User: The target is a DUF2383 domain-containing protein from unclassified Candidatus Nanosynbacter. The site is a largely helical surface, mixing charged and nonpolar side chains, with the N-terminal loop at one edge.

Target sequence: MLTKENLESMLTENTEAISVYTEILKGKVSTLNTYNNGISDIMGDYPNLQKTHIQEDSEALRDLLVSICHNGLEGSLEAVQGKINEMLGAVSSIAEEESSMSDWPGCYWIQYWKFLRDLRDLITTEVPLYQASNLAIAKKLAELAD

Starting minibinder, 89 residues: MDELELLKELYKGVTEKNLVEILKALREFTRIYYDEDDDIFHALFIKIRKKILKIVINKILNDDDDDDEDYKELKELVEKFIKKREEEE

This is the structural model for those sequences.
Amino acid sequence: MLTKENLESMLTENTEAISVYTEILKGKVSTLNTYNNGISDIMGDYPNLQKTHIQEDSEALRDLLVSICHNGLEGSLEAVQGKINEMLGAVSSIAEEESSMSDWPGCYWIQYWKFLRDLRDLITTEVPLYQASNLAIAKKLAELAD
Amino acid sequence: MDELELLKELYKGVTEKNLVEILKALREFTRIYYDEDDDIFHALFIKIRKKILKIVINKILNDDDDDDEDYKELKELVEKFIKKREEEE
Repeated sequence: MLTKENLESMLTENTEAISVYTEILKGKVSTLNTYNNGISDIMGDYPNLQKTHIQEDSEALRDLLVSICHNGLEGSLEAVQGKINEMLGAVSSIAEEESSMSDWPGCYWIQYWKFLRDLRDLITTEVPLYQASNLAIAKKLAELAD
Repeated sequence: MDELELLKELYKGVTEKNLVEILKALREFTRIYYDEDDDIFHALFIKIRKKILKIVINKILNDDDDDDEDYKELKELVEKFIKKREEEE
């Protein structure tokens, strides 16, 4: 049987783990800035890329990530989840087009797609699991206080 | 802390069913392996983390019942990770 002391220690460790994910996500923001700079650098050379919203979408994603890092990963993650899913489709389409044109950007867009996929997994699975664990611990602690 | 020593601390915690020590080791394990480039190690990391959190949630919700099968599976995943890390050293 888990003691109150065990549950409190587990809650502390899970809270520290969420802090680790905040640090990881800040690193993802830094990586995304690098991709955003790369997109900005090539935008003028590729007319079909200029017809997309990828630059604006990628900058909007960055702003969403910065916001949830600032809020300590609290609250709903639905806006950032939706933006990532939208961008995964868009980046996949860009990668297919650029690859058939024999340009270097195809390789670049595949790497960006993989980055977005991994970011989606972080936001949709990994952080929510720790949040669910903390909710379960808090519920059990409240029950023991009764 | 050396990566292999951290994995051995995780293994000890799993063997002893010490959830506080497991979570403490998992936090540091996450810090090291979240961005792991090797597909095998990354997949093992994800499986280990999911299993640990499932064990924690189940223990809390099911009136502290231990699921010996979940602990066995977790122990095997950690052994596999340690074995593969040792082979690369």

How do the two meet?

Advisor: The binder lays its second and third helices, and the loop that follows, against the site. Every structure and outcome here is computed, and none rests on a binding measurement. Mutations are always in the binder, and each design is built on and compared with the best so far, the working design.

User: What does p.Arg27His/p.Ile57Gln do? In helix 2, Arg27 forms a salt bridge with target Glu13 and lies against Glu16, Ala17 and Val20. In helix 3, Ile57 meets target Ala132 and Ser133.

Advisor: It is computed to be unfavorable and is dropped. His27 reaches only target Glu16, and Gln57 merely grazes the old partners. Lost charge pairing and looser nonpolar packing may both contribute.

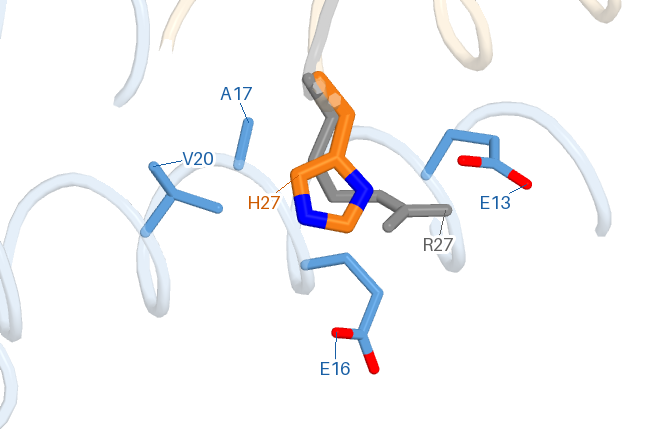
Close-up of p.Arg27His, with the old side chain gray, the new one orange, and target Glu13, Glu16, Ala17 and Val20 blue. Throughout, dashed lines are the polar contacts of just the one model drawn; only those that persist from model to model count as bonds in the text.

User: And p.Asp35Ser/p.Lys50Leu? Asp35 in helix 2 pairs with target Lys28, while Lys50 in helix 3 brushes target Thr125 and Leu129.

Advisor: The pair is computed to be neutral, so the starting design stays. Leu50 settles against both target residues, but Ser35 has no lasting partner. Gain and loss may cancel.

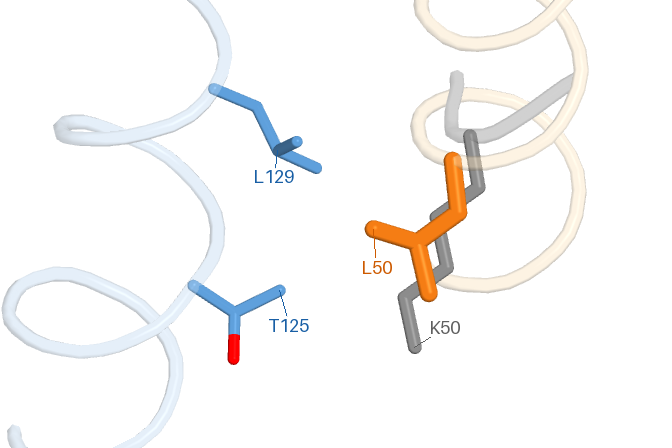
Mutation p.Lys50Leu with target Thr125 and Leu129.

User: What about p.Lys24Leu/p.Arg27Gln? Both helix 2 residues touch target Glu13, Arg27 through its salt bridge.

Advisor: This design is computed to be strongly unfavorable and is discarded. Leu24 still touches target Glu13, but Gln27 retains only Glu16. A second setback without that bridge suggests this acidic patch wants a positive charge.

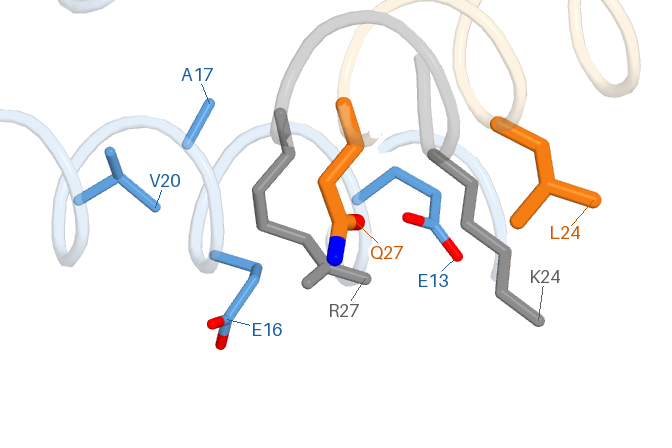
Mutations p.Lys24Leu/p.Arg27Gln with target Glu13, Glu16, Ala17 and Val20.

User: How does p.Thr30Ile/p.Tyr34Lys fare? Both sit in helix 2 against target Tyr21, and Tyr34 also meets target Ile24, Lys28, Leu122 and Glu126.

Advisor: It is computed to be neutral and is not kept. Ile30 adds target Tyr130, Lys34 holds only target Ile24, and binder Asp35 loses its bridge. Either the tyrosine's broad contact is worth little or Ile30 compensates.

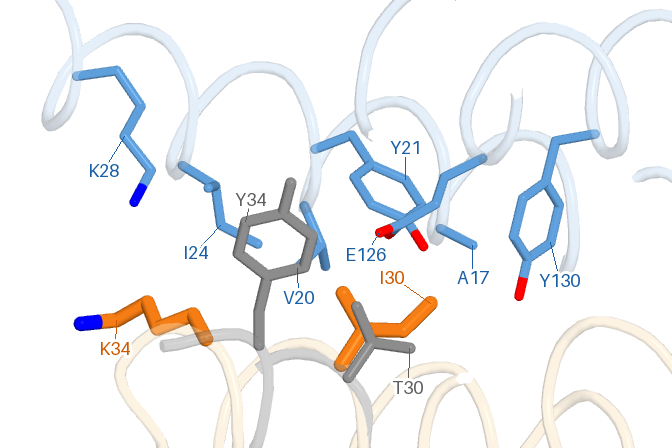
Mutations p.Thr30Ile/p.Tyr34Lys with target Tyr21, Ile24, Lys28 and Tyr130.

User: And p.Leu23Phe/p.Leu61Phe? Leu23 in helix 2 rests on target Met10, while Leu61 in helix 3 has no consistent partner.

Advisor: The result is computed to be strongly unfavorable, and neither mutation stays. No reliable arrangement of the complex emerges, so contacts cannot explain it. A ring may be too bulky at position 23, though Phe61 could share the blame.

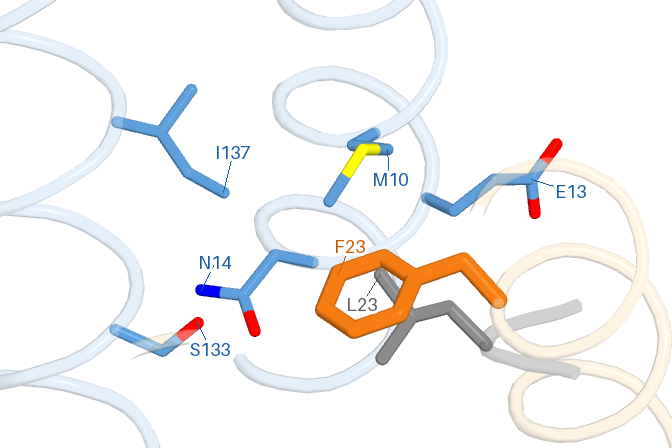
Mutation p.Leu23Phe with target Met10, Glu13 and Asn14.

User: What of p.Tyr34Lys/p.Ile60Val? Tyr34 covers the patch around target Ile24, and Ile60 in helix 3 meets target Ala136, Ile137 and Lys140.

Advisor: This is computed to be favorable and becomes the working design. Lys34 again holds only target Ile24, while Val60 keeps its partners and adds target Leu7. The smaller branched side chain may seat better, although no design tests it alone.

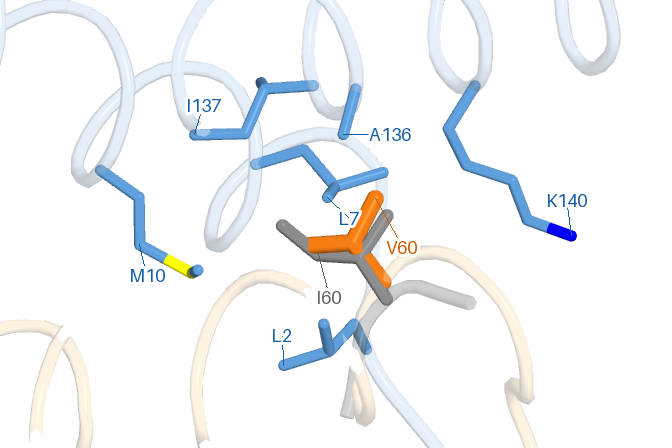
Mutation p.Ile60Val with target Leu7, Ala136, Ile137 and Lys140.

User: What follows from p.Arg27Lys/p.Arg49Pro? Arg27 now bridges target Glu13 and Glu16. Arg49 in helix 3 hydrogen-bonds to target Tyr21, pairs with Glu126 and touches Tyr130.

Advisor: Together they are computed to be neutral, leaving the working design unchanged. Lys27 preserves both bridges, so charge seems to matter more than arginine's shape. Pro49 only touches target Glu126, and the contacts do not explain why this loss, with a residue that usually strains helices, is tolerated.

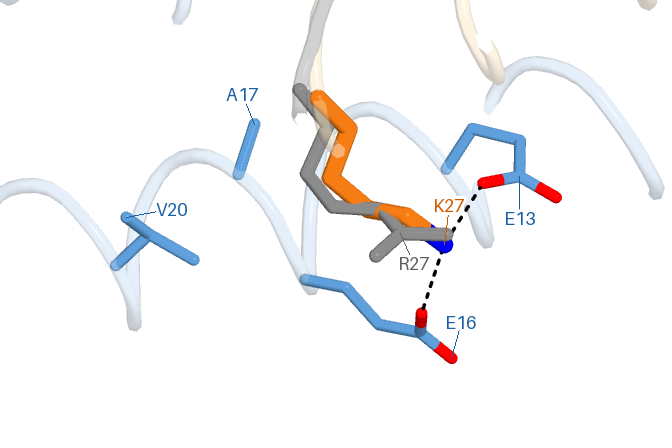
Mutation p.Arg27Lys with target Glu13, Glu16 and Ala17.

User: And p.Arg31Tyr/p.Arg49Tyr? Arg31 in helix 2 lies on target Val20, and Arg49 has the partners just described.

Advisor: That combination is computed to be unfavorable and is set aside. Tyr31 keeps target Val20. Tyr49 hydrogen-bonds to target Tyr21 and the Glu126 backbone and meets Leu129 and Tyr130, but forms no salt bridge. Removing two positive charges near an acidic surface may outweigh the added packing.

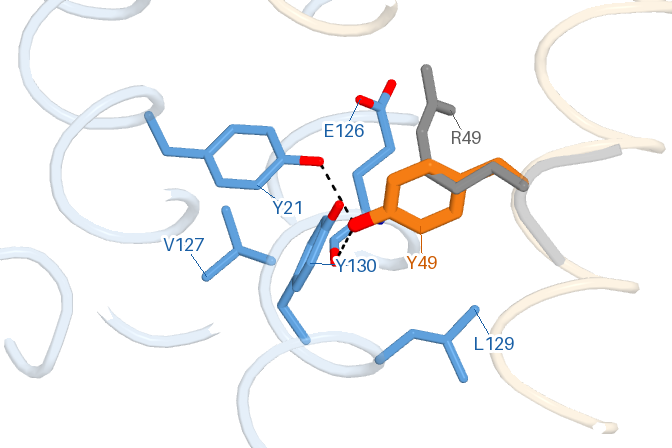
Mutation p.Arg49Tyr with target Tyr21, Glu126, Leu129 and Tyr130.

User: How about p.Leu23Asn/p.Leu26Met/p.Lys34Leu/p.Asp39Glu? In helix 2, Leu23 meets target Met10, Leu26 grazes target Tyr130 and Lys34 touches target Ile24. Asp39 in helix 3 pairs with target Arg117.

Advisor: It is computed to be strongly unfavorable and is dropped. The binder cannot be placed with confidence, leaving no contacts to interpret. Polar asparagine facing target Met10 is one suspect among four mutations.

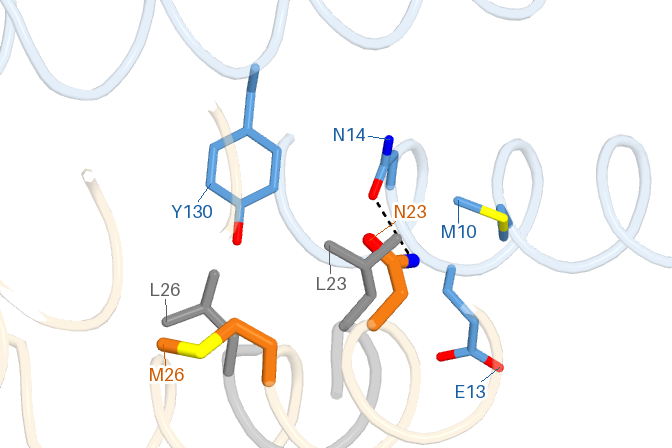
Mutations p.Leu23Asn/p.Leu26Met with target Met10, Asn14 and Tyr130.

User: And p.Asp35Gly/p.Asp64Glu? Asp35 now lacks a steady partner, and loop residue Asp64 skims target Met1.

Advisor: These are computed to be neutral and are not carried forward. Neither new residue engages the target consistently, which suggests both positions are peripheral.

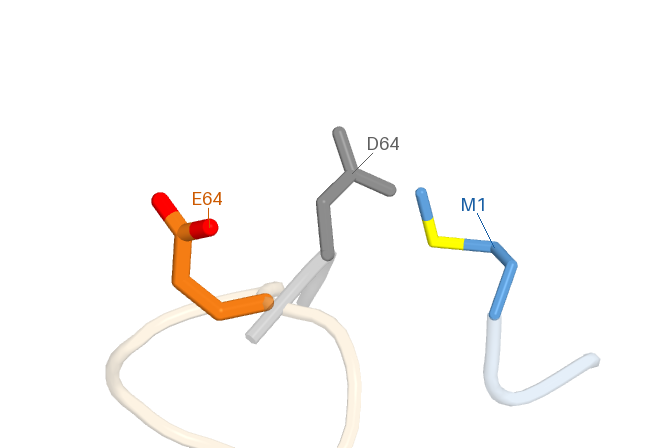
Mutation p.Asp64Glu with target Met1.

User: What does p.Leu23Glu/p.Leu26Met do? Leu23 still rests on target Met10, with Leu26 just reaching target Tyr130.

Advisor: The pair is computed to be strongly unfavorable, so the working design stands. Glu23 only brushes target Met10, Glu13 and Asn14, and Met26 finds no stable contact. A carboxylate probably suits neither the methionine nor the nearby acid, though Met26 appears in both this setback and the Asn23 one.

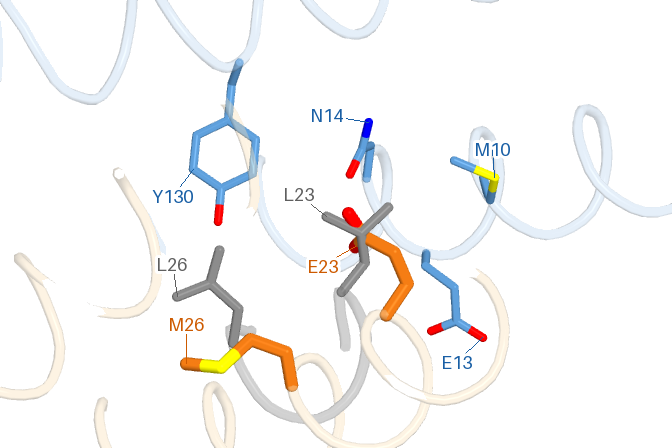
Mutations p.Leu23Glu/p.Leu26Met with target Met10, Glu13, Asn14 and Tyr130.

User: What about p.Leu53Met/p.Leu61Glu in helix 3? Leu53 lies against target Leu129 and Tyr130, and Leu61 now touches target Ala136.

Advisor: Computed to be favorable, this becomes the working design. Met53 keeps the same partners, while Glu61 eases away from target Ala136 and binder Ile57 picks it up. Flexible methionine may fit better, or glutamate may suit an exposed edge, but these small shifts do not settle it.

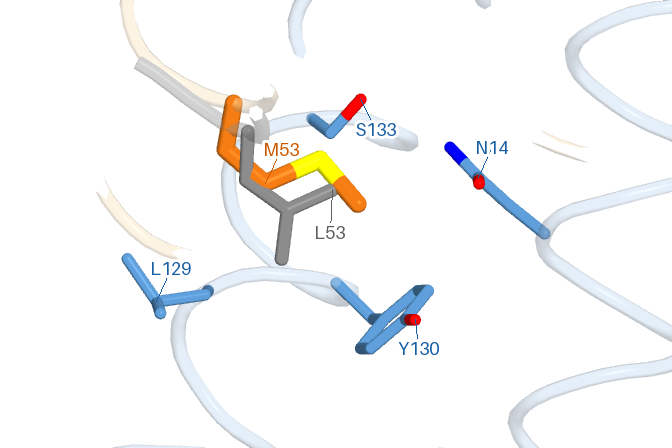
Mutation p.Leu53Met with target Leu129, Tyr130 and Ser133.

User: And p.Leu19Arg/p.Leu23Met? Both helix 2 leucines contact target Met10, and Leu23 also reaches target Asn14.

Advisor: This design is computed to be unfavorable and is not kept. Met23 retains its partners and adds target Glu13, but Arg19 scarcely reaches target Leu2 and Met10. Poorer nonpolar cover for that methionine is a likely cost.

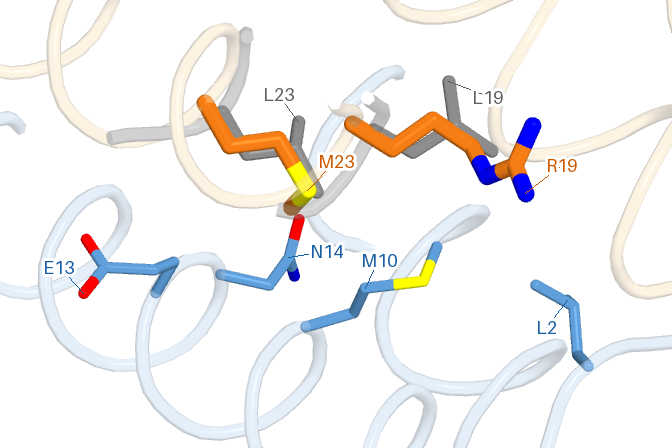
Mutations p.Leu19Arg/p.Leu23Met with target Leu2, Met10, Glu13 and Asn14.

User: How does p.Leu26Gln/p.Asp63Pro fare? Leu26 grazes target Tyr130, and loop residue Asp63 touches target Met1.

Advisor: It is computed to be unfavorable, and both mutations are dropped. Neither new residue holds a contact, and binder Leu23 and Thr30 lose target Asn14 and Tyr21, respectively. Leu26 may support its neighbors, or proline may distort the loop.

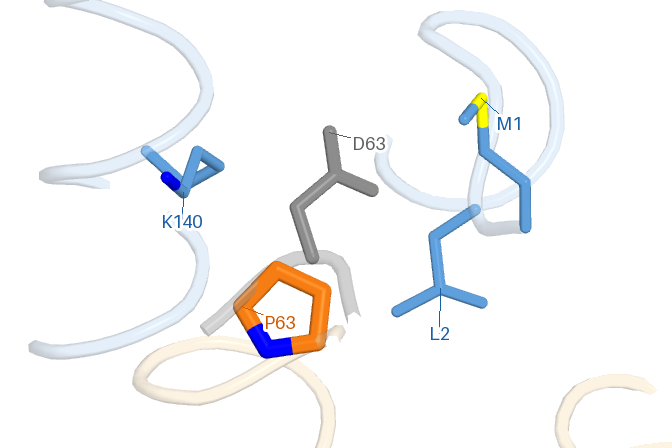
Mutation p.Asp63Pro with target Met1, Leu2 and Lys140.

User: What of p.Arg27Lys/p.Thr30Ile/p.Asp63Glu/p.Glu89Gln? Arg27 currently bridges target Glu13, Thr30 meets target Tyr21 and Asp63 touches target Met1. Terminal Glu89 has no regular partner.

Advisor: The set is computed to be neutral and is not adopted. Lys27 bridges target Glu13 and Glu16, Ile30 adds target Tyr130, and Glu63 pairs with target Lys140. Losses elsewhere, including binder Arg49's hydrogen bond, may offset these gains.

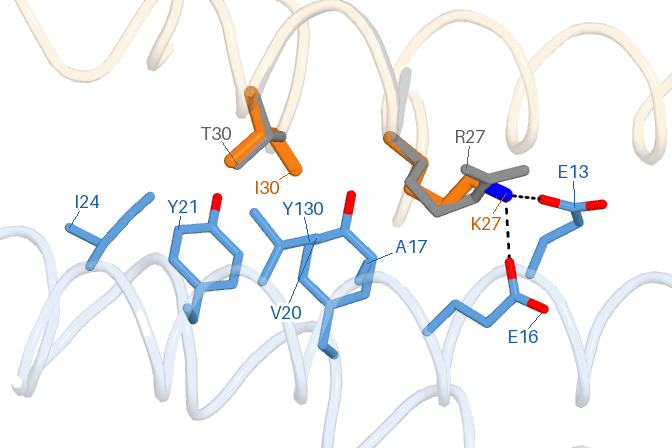
Mutations p.Arg27Lys/p.Thr30Ile with target Glu13, Glu16, Tyr21 and Tyr130.

User: And p.Arg27Lys/p.Ile46Arg/p.Arg49Leu/p.Lys59Glu? Arg27 bridges target Glu13. Along helix 3, Ile46 skims target Thr125 and Glu126, Arg49 bonds with target Tyr21 and Glu126, and Lys59 rests on target Leu2.

Advisor: This combination is computed to be favorable and is the new working design. Lys27 bridges target Glu13 and Glu16, and Arg46 gains a salt bridge to target Asp121. Leu49 lies against target Glu126, Leu129 and Tyr130, while Glu59 hardly reaches target Leu2. New charge pairs and nonpolar packing plausibly help, but no single mutation can take the credit.

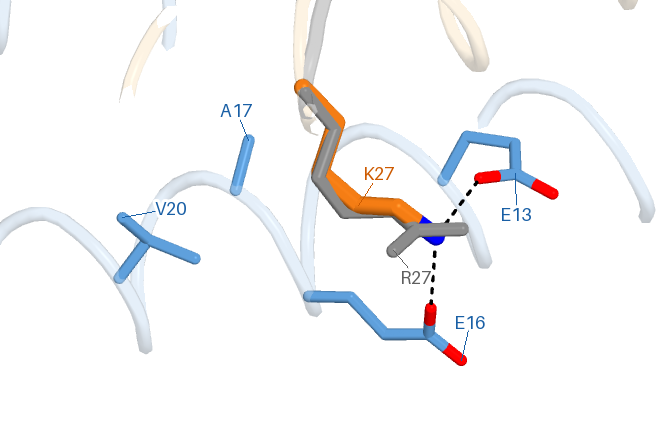
Mutation p.Arg27Lys with target Glu13, Glu16, Ala17 and Val20.

User: What does p.Asp39Gln/p.Leu49Lys do? Asp39 pairs with target Arg117, and Leu49 covers target Glu126, Leu129 and Tyr130.

Advisor: Its effect is computed to be neutral, so nothing carries forward. Gln39 touches target Arg117 and hydrogen-bonds to Asp118. Lys49 trades packing for a hydrogen bond to target Tyr21 and a bridge to Glu126. This mixed patch apparently accepts either chemistry.

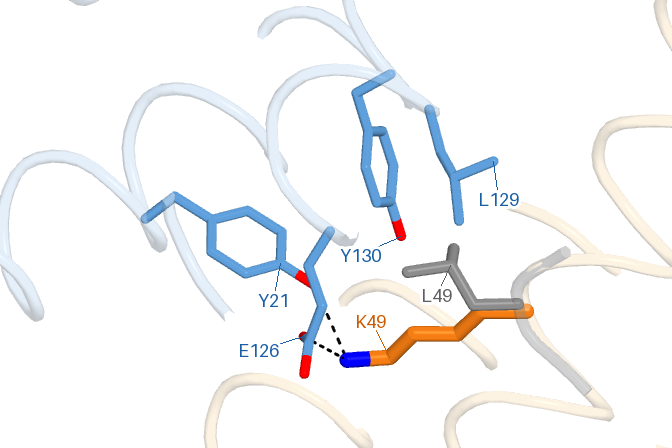
Mutation p.Leu49Lys with target Tyr21, Glu126, Leu129 and Tyr130.

User: How about p.Met53Gln/p.Val56Leu in helix 3? Met53 meets target Leu129 and Tyr130, and Val56 meets target Met10 and Ile137.

Advisor: The pair is computed to be neutral and is not kept. Gln53 loses target Tyr130 but hydrogen-bonds to Ser133, which binder Leu56 also reaches. Binder Ile57 loses target Ala132 and Ser133, so contact seems merely redistributed.

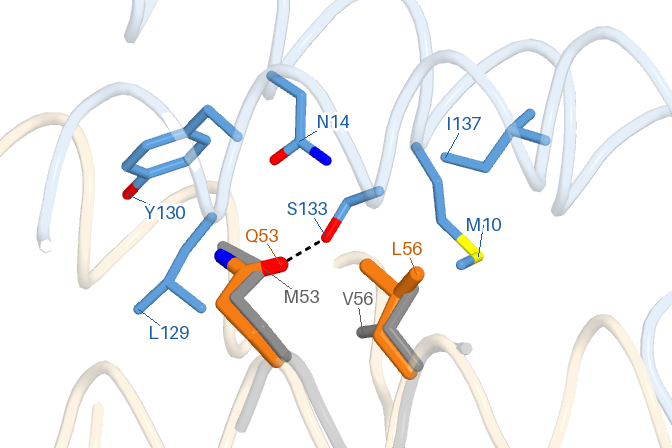
Mutations p.Met53Gln/p.Val56Leu with target Met10, Leu129, Ser133 and Ile137.

User: Which design is best overall?

Advisor: The one carrying p.Arg27Lys/p.Tyr34Lys/p.Ile46Arg/p.Arg49Leu/p.Leu53Met/p.Lys59Glu/p.Ile60Val/p.Leu61Glu. It is computed to be strongly favorable relative to the start, with a confidently predicted interface.

Its sequence: MDELELLKELYKGVTEKNLVEILKALKEFTRIYKDEDDDIFHALFRKILKKIMKIVINEVENDDDDDDEDYKELKELVEKFIKKREEEE

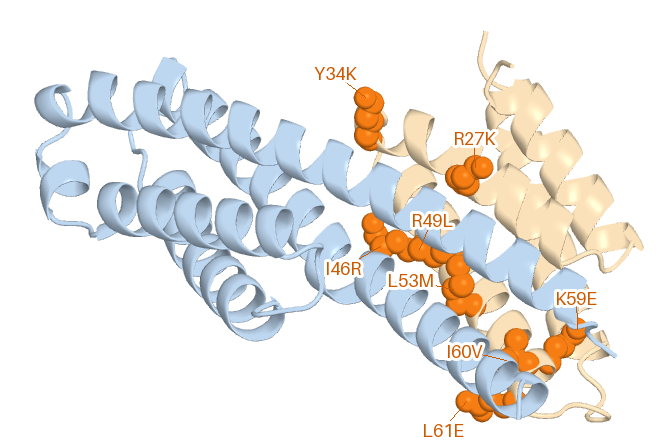
The whole final complex, with the target pale blue, the binder pale orange and side chains that differ from the start as orange spheres.

User: What does this target want from a binder?

Advisor: The predictions favor leucines at binder positions 19 and 23 against target Met10, and lysine or arginine at 27 facing target Glu13 and Glu16. Along helix 3, they favor mostly nonpolar side chains at 53, 56, 57 and 60, covering the target from Leu129 to Lys140, although glutamine at 53 is tolerated alongside Leu56. Binder Arg46 facing target Asp121 belongs to the best combination. Position 49 accepts leucine or a positive residue, and 34 need not be aromatic.

Since the mutations come in groups, individual blame is inferred. Still, the predictions argue against aromatic, polar or acidic residues at binder position 23, arginine at 19, replacing Leu26, and losing the positive charge at 27.